The target is a YdeI/OmpD-associated bacteriocin-protection protein from Actinomycetes, or possibly one domain of it.

Target sequence: MTDNALLLADAAAWRAWLAEHHETARDVWLMIAKKNGNATTVTIDEALDEALCHGWIDSHRRAFDGDYYLQRYSPRTRRSPWSSINVAKAEALTAAGRMRPAGRAAIETAKTTGRWPA

Starting nanobody, numbered sequentially along the chain: EVQLVESGGGLVQPGGSLRLSCAASGFTFSDYGMAWFRQAPGKEREGVSGILTLIGRTYYADSVKGRFTISSDNAKNTVYLQMNSLRPEDTAVYYCARTSKGYVSPLDESRIDYWGKGTLVTVSS

Predicted starting complex, target first:
Amino acid sequence: MTDNALLLADAAAWRAWLAEHHETARDVWLMIAKKNGNATTVTIDEALDEALCHGWIDSHRRAFDGDYYLQRYSPRTRRSPWSSINVAKAEALTAAGRMRPAGRAAIETAKTTGRWPA
Amino acid sequence: EVQLVESGGGLVQPGGSLRLSCAASGFTFSDYGMAWFRQAPGKEREGVSGILTLIGRTYYADSVKGRFTISSDNAKNTVYLQMNSLRPEDTAVYYCARTSKGYVSPLDESRIDYWGKGTLVTVSS
């Protein structure tokens, strides 16, 4: 189950992967360090922020071992729901100037299809 | 440019030891997994051992577990393979390999994006 998994040192590495692959990849799993003081990977919070910026979203999580877990990311679809938490994150990222064109397109799709709460 | 330069191969008697080195350059070492593969005459190339340099996680083929130890010195961009209790069937050309960036299964040959030229290990009875 590690065939489509990545071990990335930080948010910059994940951002670079998304910039290159966000339009062609079906999904990917990130190997994320657990909160036991061994912070050697991109953090879970950083990973979600960058995913949202590129029109991607988290979903399933799997156990890996005592130090790491796997977190799945994939592109949003036109039917993807928008939680109030993710709306707030997306608004903050937009205000900070971090939202990328693919992320803005996902937001527009949600607004035009009635899936953007507010 | 990416370079992977192996050294440390040679002739050794059964039961002996060798230490292989792979000096890497041209890329950010901690972004990649590194591995040793080997190919014996007339056989397909096979994975031997791998390491995720960022976190130090190691992988071993069943045939070498307990006898071989992979390690890295990230400050020197170098991977080592300590081979103990060598057997005639360990005779092969040993190749240093680098994964695609971030990939976590370093013994998956389909995800290797650079290969060294190899170093010959001969274990003769």

Every structure and binding outcome here is a prediction drawn from computer models of the complex, not a measurement.

Q: The binder's Y103, in CDR3, rests against target D3 and hydrogen-bonds to its backbone. In what direction, if any, would Y103L move predicted binding?

A: Downward. Leucine only grazes target A5, and probably lacks the reach and polar tip that tyrosine offers. The starting design remains the parent, the best design so far.

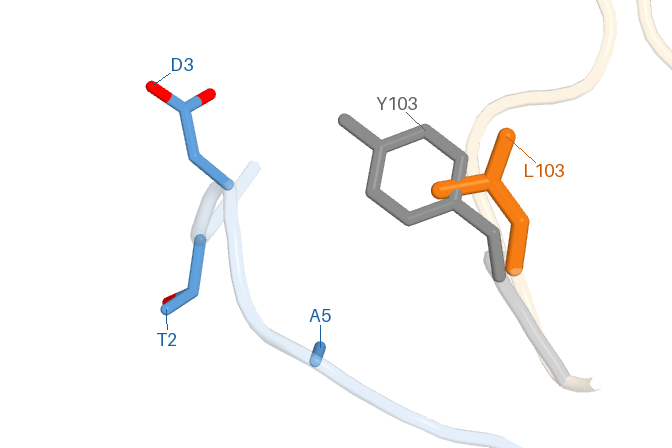
Y103L beside target T2, D3 and A5, with the old side chain gray, the new one orange and target residues blue. The close-ups each come from a single predicted structure, whose polar contacts are dashed; some don't hold up in repeat predictions, and the text doesn't count them.

Q: The binder's V104, in CDR3, lies against target A5, L6 and L7. Is V104I a predicted upgrade?

A: Yes, an upgrade. Isoleucine keeps those contacts and reaches target M31 and F64, while binder R111 gains a hydrogen bond to the target's D3 backbone. The extra carbon likely fills this hydrophobic patch better. This variant becomes the parent.

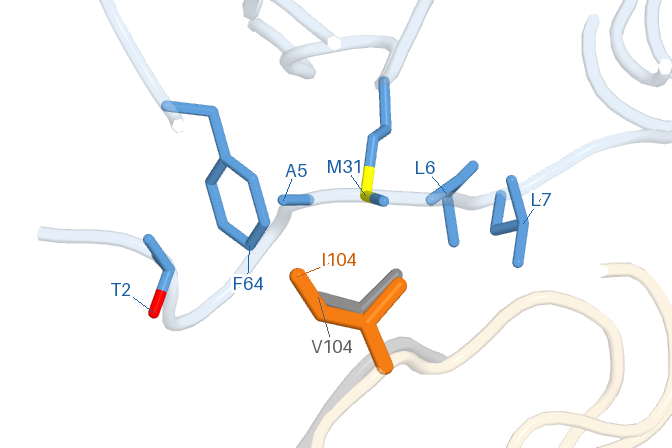
V104I with target T2, A5, L6, L7, M31 and F64.

Q: The binder's D31, in CDR1, just brushes target A9. Is D31E predicted to be affinity-enhancing, affinity-reducing or affinity-neutral?

A: Affinity-neutral. Glutamate finds no lasting partner on the target, and swapping one acid for another at the rim presumably matters little. The parent keeps D31.

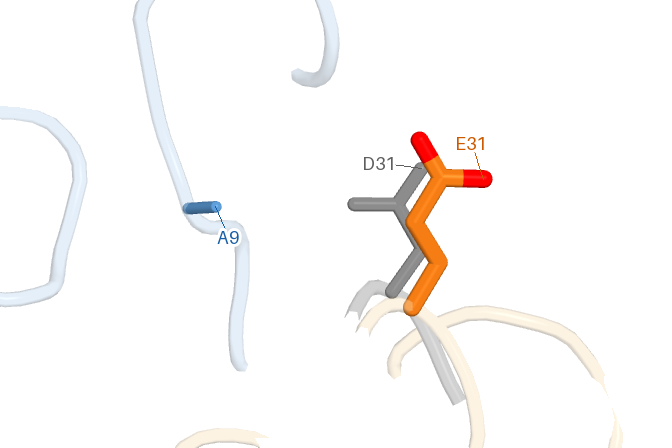
D31E near target A9.

Q: The binder's I55, in CDR2, touches target L7 and Y68. With I55N, is modelled binding tightened or loosened?

A: Tightened, by the look of it. Asparagine still meets L7 and now hydrogen-bonds to Y68, suggesting that a small polar group suits this spot. In CDR3, Y103 gains contact with target L6, while I104 picks up target T2 and a backbone hydrogen bond with A5. The substitution is carried forward.

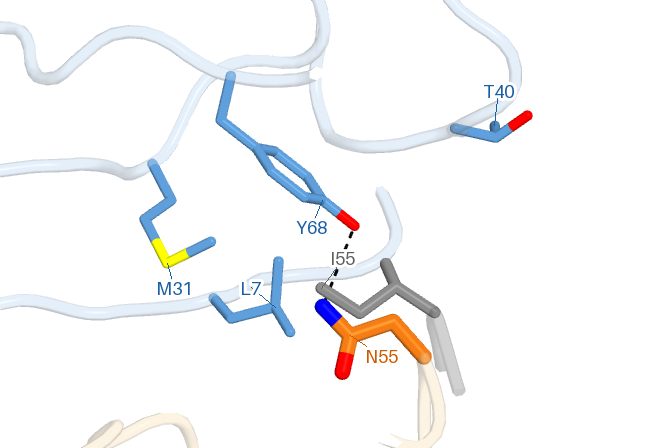
I55N with target L7, M31, T40 and Y68.

Q: The binder's I104 now contacts target T2, A5, L6, L7 and M31, and its backbone bonds to that of A5. Is I104S a neutral change for predicted binding?

A: No, it is strongly detrimental. Serine hydrogen-bonds to the A5 backbone but gives up the packing, and binder S105 and R111 lose their bonds to the target backbone. A small polar group apparently cannot replace the buried hydrocarbon, so I104 stays.

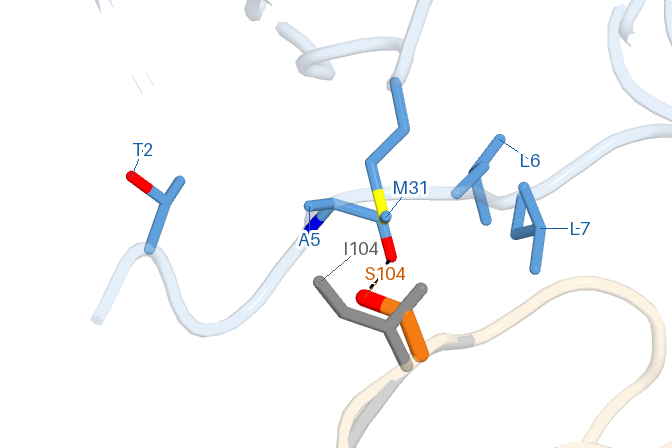
I104S with target T2, A5, L6, L7 and M31.

Q: The binder's G102, in CDR3, forms a backbone-to-backbone hydrogen bond with target L7. How does predicted affinity change with G102M?

A: It falls. Methionine keeps the bond and leans on L7, and binder K101 reaches target W17. These added contacts do not explain the decline; perhaps the loop benefits from glycine's backbone freedom. The parent is unchanged.

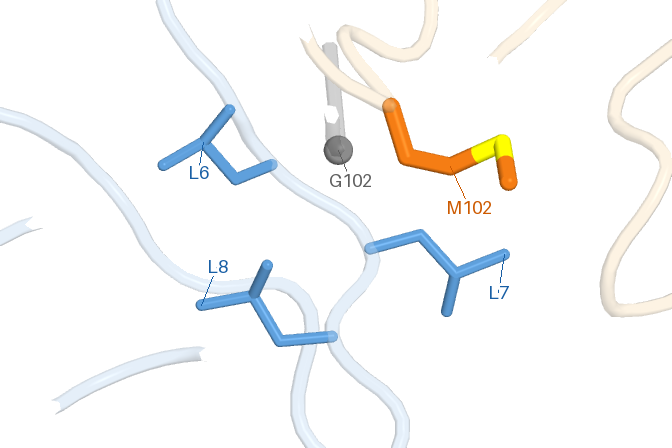
G102M with target L6, L7 and L8.

Q: The binder's G102 still offers only that backbone bond to target L7. Which way, if any, would G102Y move predicted binding?

A: It stays about where it was. Tyrosine retains the bond and spreads across target L6, L8, A13 and W17, but binder I104 and S105 lose hold of target T2. Gains and costs may roughly cancel, and the parent keeps glycine.

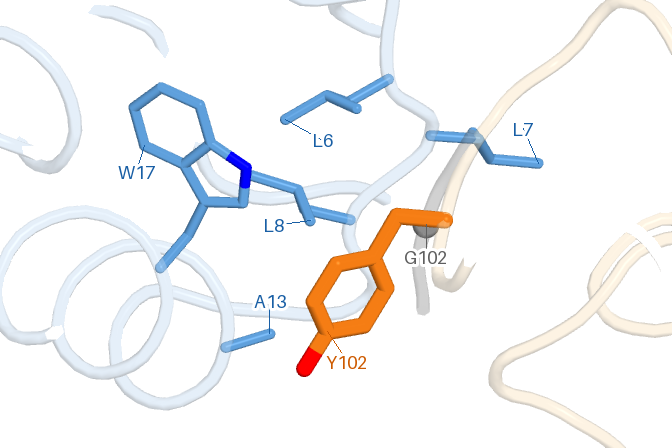
G102Y with target L6, L7, L8, A13 and W17.

Q: The binder's I104 sits among target T2, A5, L6, L7 and M31, with a backbone bond to A5. Is I104L a predicted upgrade?

A: No, a large downgrade. Leucine preserves most of the packing but loses T2 and the A5 bond, and binder R111 releases the target's D3 backbone. Because the two residues are isomers, shape is the likely cause: branching next to the backbone, as in isoleucine and valine, favors an extended chain. I104 is retained.

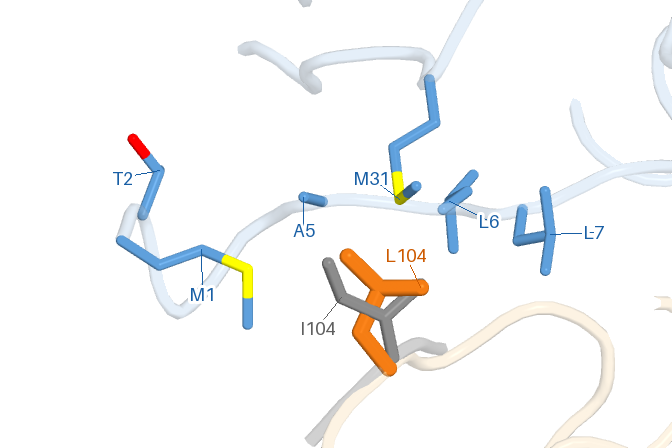
I104L with target M1, T2, A5, L6, L7 and M31.

Q: The binder's L54, in CDR2, nestles against target L7 and A9. Does the prediction class L54V as affinity-enhancing, affinity-reducing or affinity-neutral?

A: Affinity-reducing, and sharply so. Valine scarcely reaches L7, binder L52 and N55 also come away from it, and I104 loses target L6. Leucine's length seems to keep the whole cluster seated, and it stays in the parent.

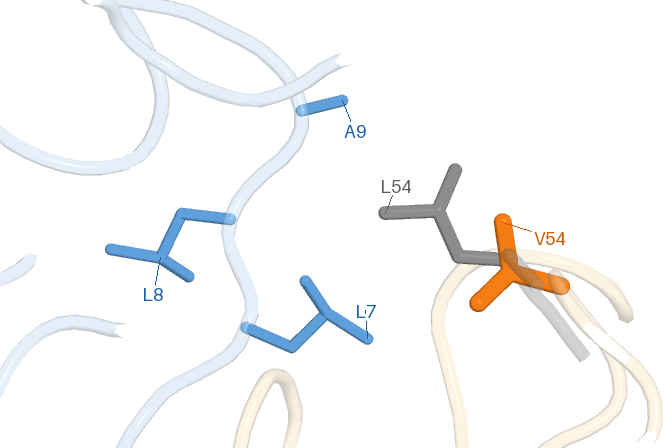
L54V with target L7, L8 and A9.

Q: The binder's P106, in CDR3, has no persistent contact with the target. Does P106V tighten or loosen modelled binding?

A: It appears to tighten it greatly. Valine makes no lasting contact either, but neighboring S105 trades its hydrogen bond to the target's T2 backbone for a place against D3. That hardly explains so large a gain; removing proline's ring may let the loop settle more favorably. This variant is the new parent.

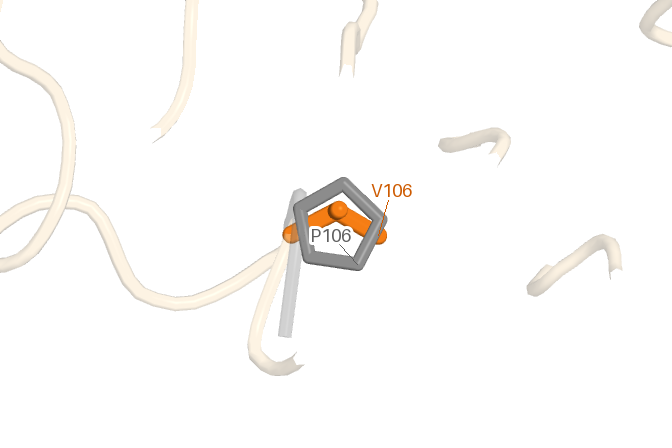
P106V, with no target residue close enough to be drawn.

Q: In this parent, the binder's G102 still pairs with the backbone of target L7. Is G102S neutral as far as predicted binding goes?

A: No, it is very detrimental. Serine keeps the bond and touches target L6 and L8, so the contacts show no obvious fault. Possibly any side chain here carries a conformational cost, which only tyrosine's broad packing has repaid. G102 remains.

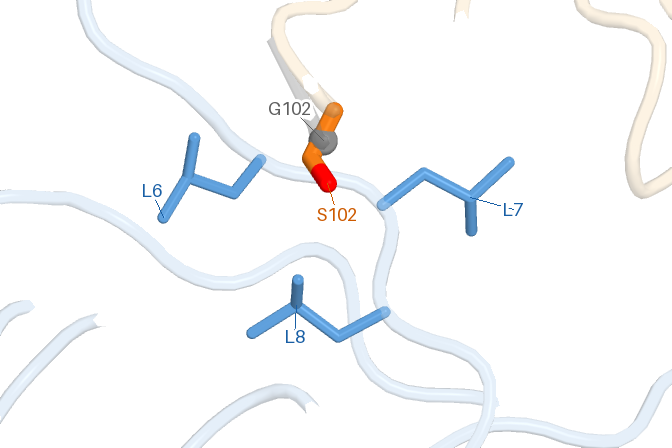
G102S with target L6, L7 and L8.

Q: The binder's S105, in CDR3, lies against target D3 and hydrogen-bonds to its backbone. What does S105N do to predicted affinity?

A: Predicted affinity falls. Asparagine makes the same contacts, so they leave the result unexplained, though the larger amide may fit less comfortably. The parent keeps serine.

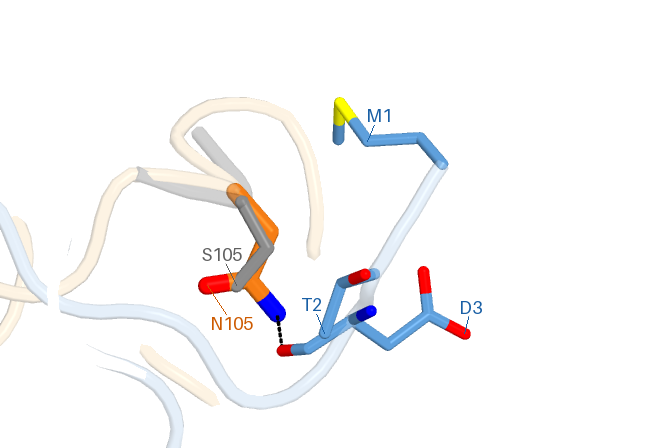
S105N with target M1, T2 and D3.

Q: The binder's Y103 now rests on target L6 and hydrogen-bonds to W17. In what direction, if any, would Y103S shift predicted binding?

A: Steeply downward. Serine only skims target A5 and L6, and binder R57, I104 and S105 lose their packing against target F64, T2 and D3, respectively. Tyrosine probably works by combining a broad ring with a far-reaching hydroxyl, which neither serine nor leucine can do. Y103 is kept.

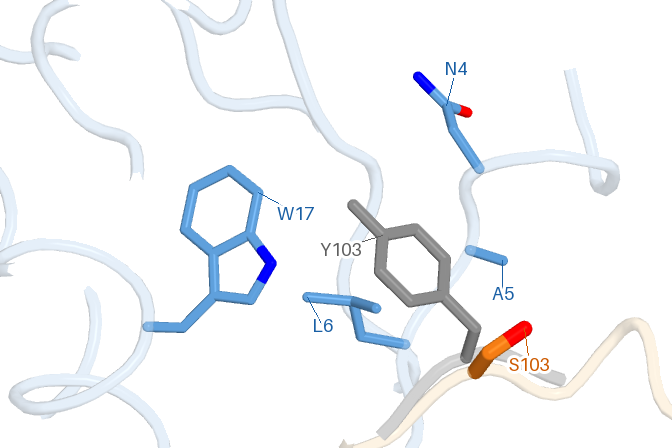
Y103S with target N4, A5, L6 and W17.

Q: The binder's N55 touches target L7 and hydrogen-bonds to Y68. Is N55F a predicted upgrade?

A: No, a downgrade. Phenylalanine contacts target L7 and A9 but forfeits the bond to Y68, while binder L52 loses L7 and L54 loses both L7 and A9. The ring seems to displace its neighbors, so the parent keeps N55.

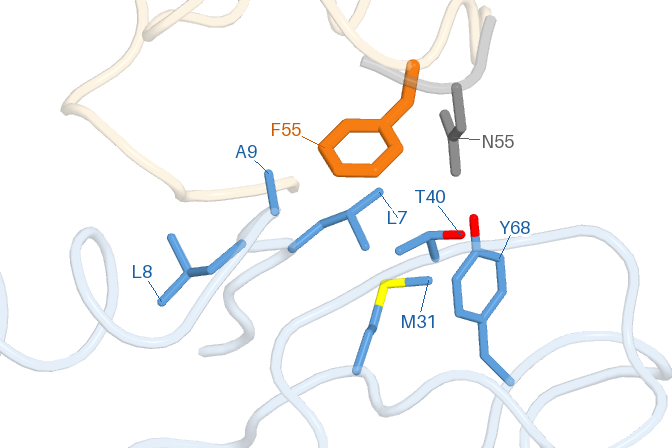
N55F with target L7, L8, A9, M31, T40 and Y68.

Q: The binder's I104 still engages target T2, A5, L6, L7 and M31, along with the A5 backbone. Categorize the predicted effect of I104W: affinity-enhancing, affinity-reducing or affinity-neutral?

A: Strongly affinity-reducing. The modelling yields no reliable binding arrangement, so the new contacts are unknown. Tryptophan is plausibly too bulky for a site this particular about shape. The parent stands.

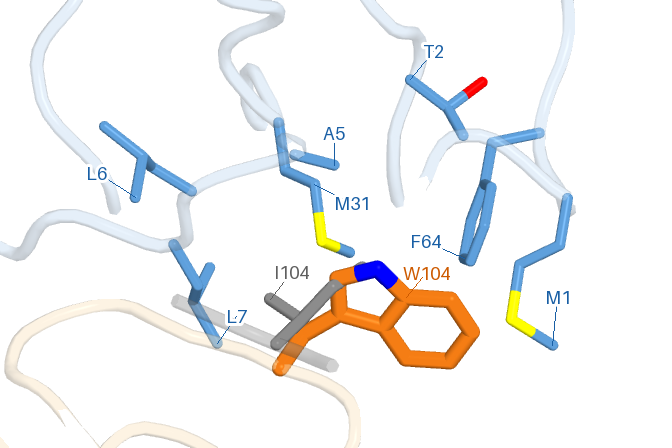
I104W with target M1, T2, A5, L6, L7, M31 and F64.

The best design overall carries I55N, V104I and P106V. It is predicted to bind far better than the start, and its interface is modelled with confidence.

Final sequence: EVQLVESGGGLVQPGGSLRLSCAASGFTFSDYGMAWFRQAPGKEREGVSGILTLNGRTYYADSVKGRFTISSDNAKNTVYLQMNSLRPEDTAVYYCARTSKGYISVLDESRIDYWGKGTLVTVSS

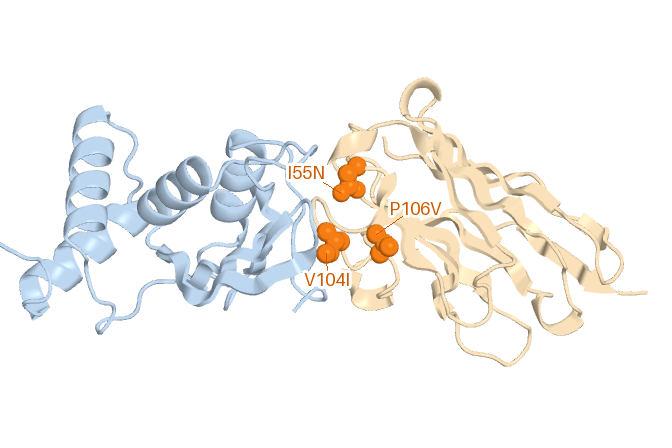
The final complex, with the target pale blue, the binder pale orange and side chains that differ from the start as orange spheres.

The predictions favor a binder that grips the target's N-terminal loop, from T2 to A9, through both backbone pairing and close packing. In the binder's CDR3, G102 and I104 bond to the backbones of target L7 and A5. Position 104 needs a medium-sized, beta-branched hydrophobic side chain, with isoleucine ahead of valine. Position 103 favors tyrosine, spanning target L6 and W17, and 102 favors glycine, although tyrosine is tolerated. S105 and R111 hold the target's D3 backbone, with R111 also bonding to N4, and valine outdoes proline at 106 without a steady contact of its own.

In the binder's CDR2, L52 and L54 cover target L7, the small polar N55 bonds to Y68, and R57 lies against F64 and forms a salt bridge with D65, though 52, 57 and 111 were never varied. The predictions argue against serine, leucine or tryptophan at 104, leucine or serine at 103, methionine or serine at 102, asparagine at 105, shortening L54 to valine, and bulky hydrophobic residues at 55.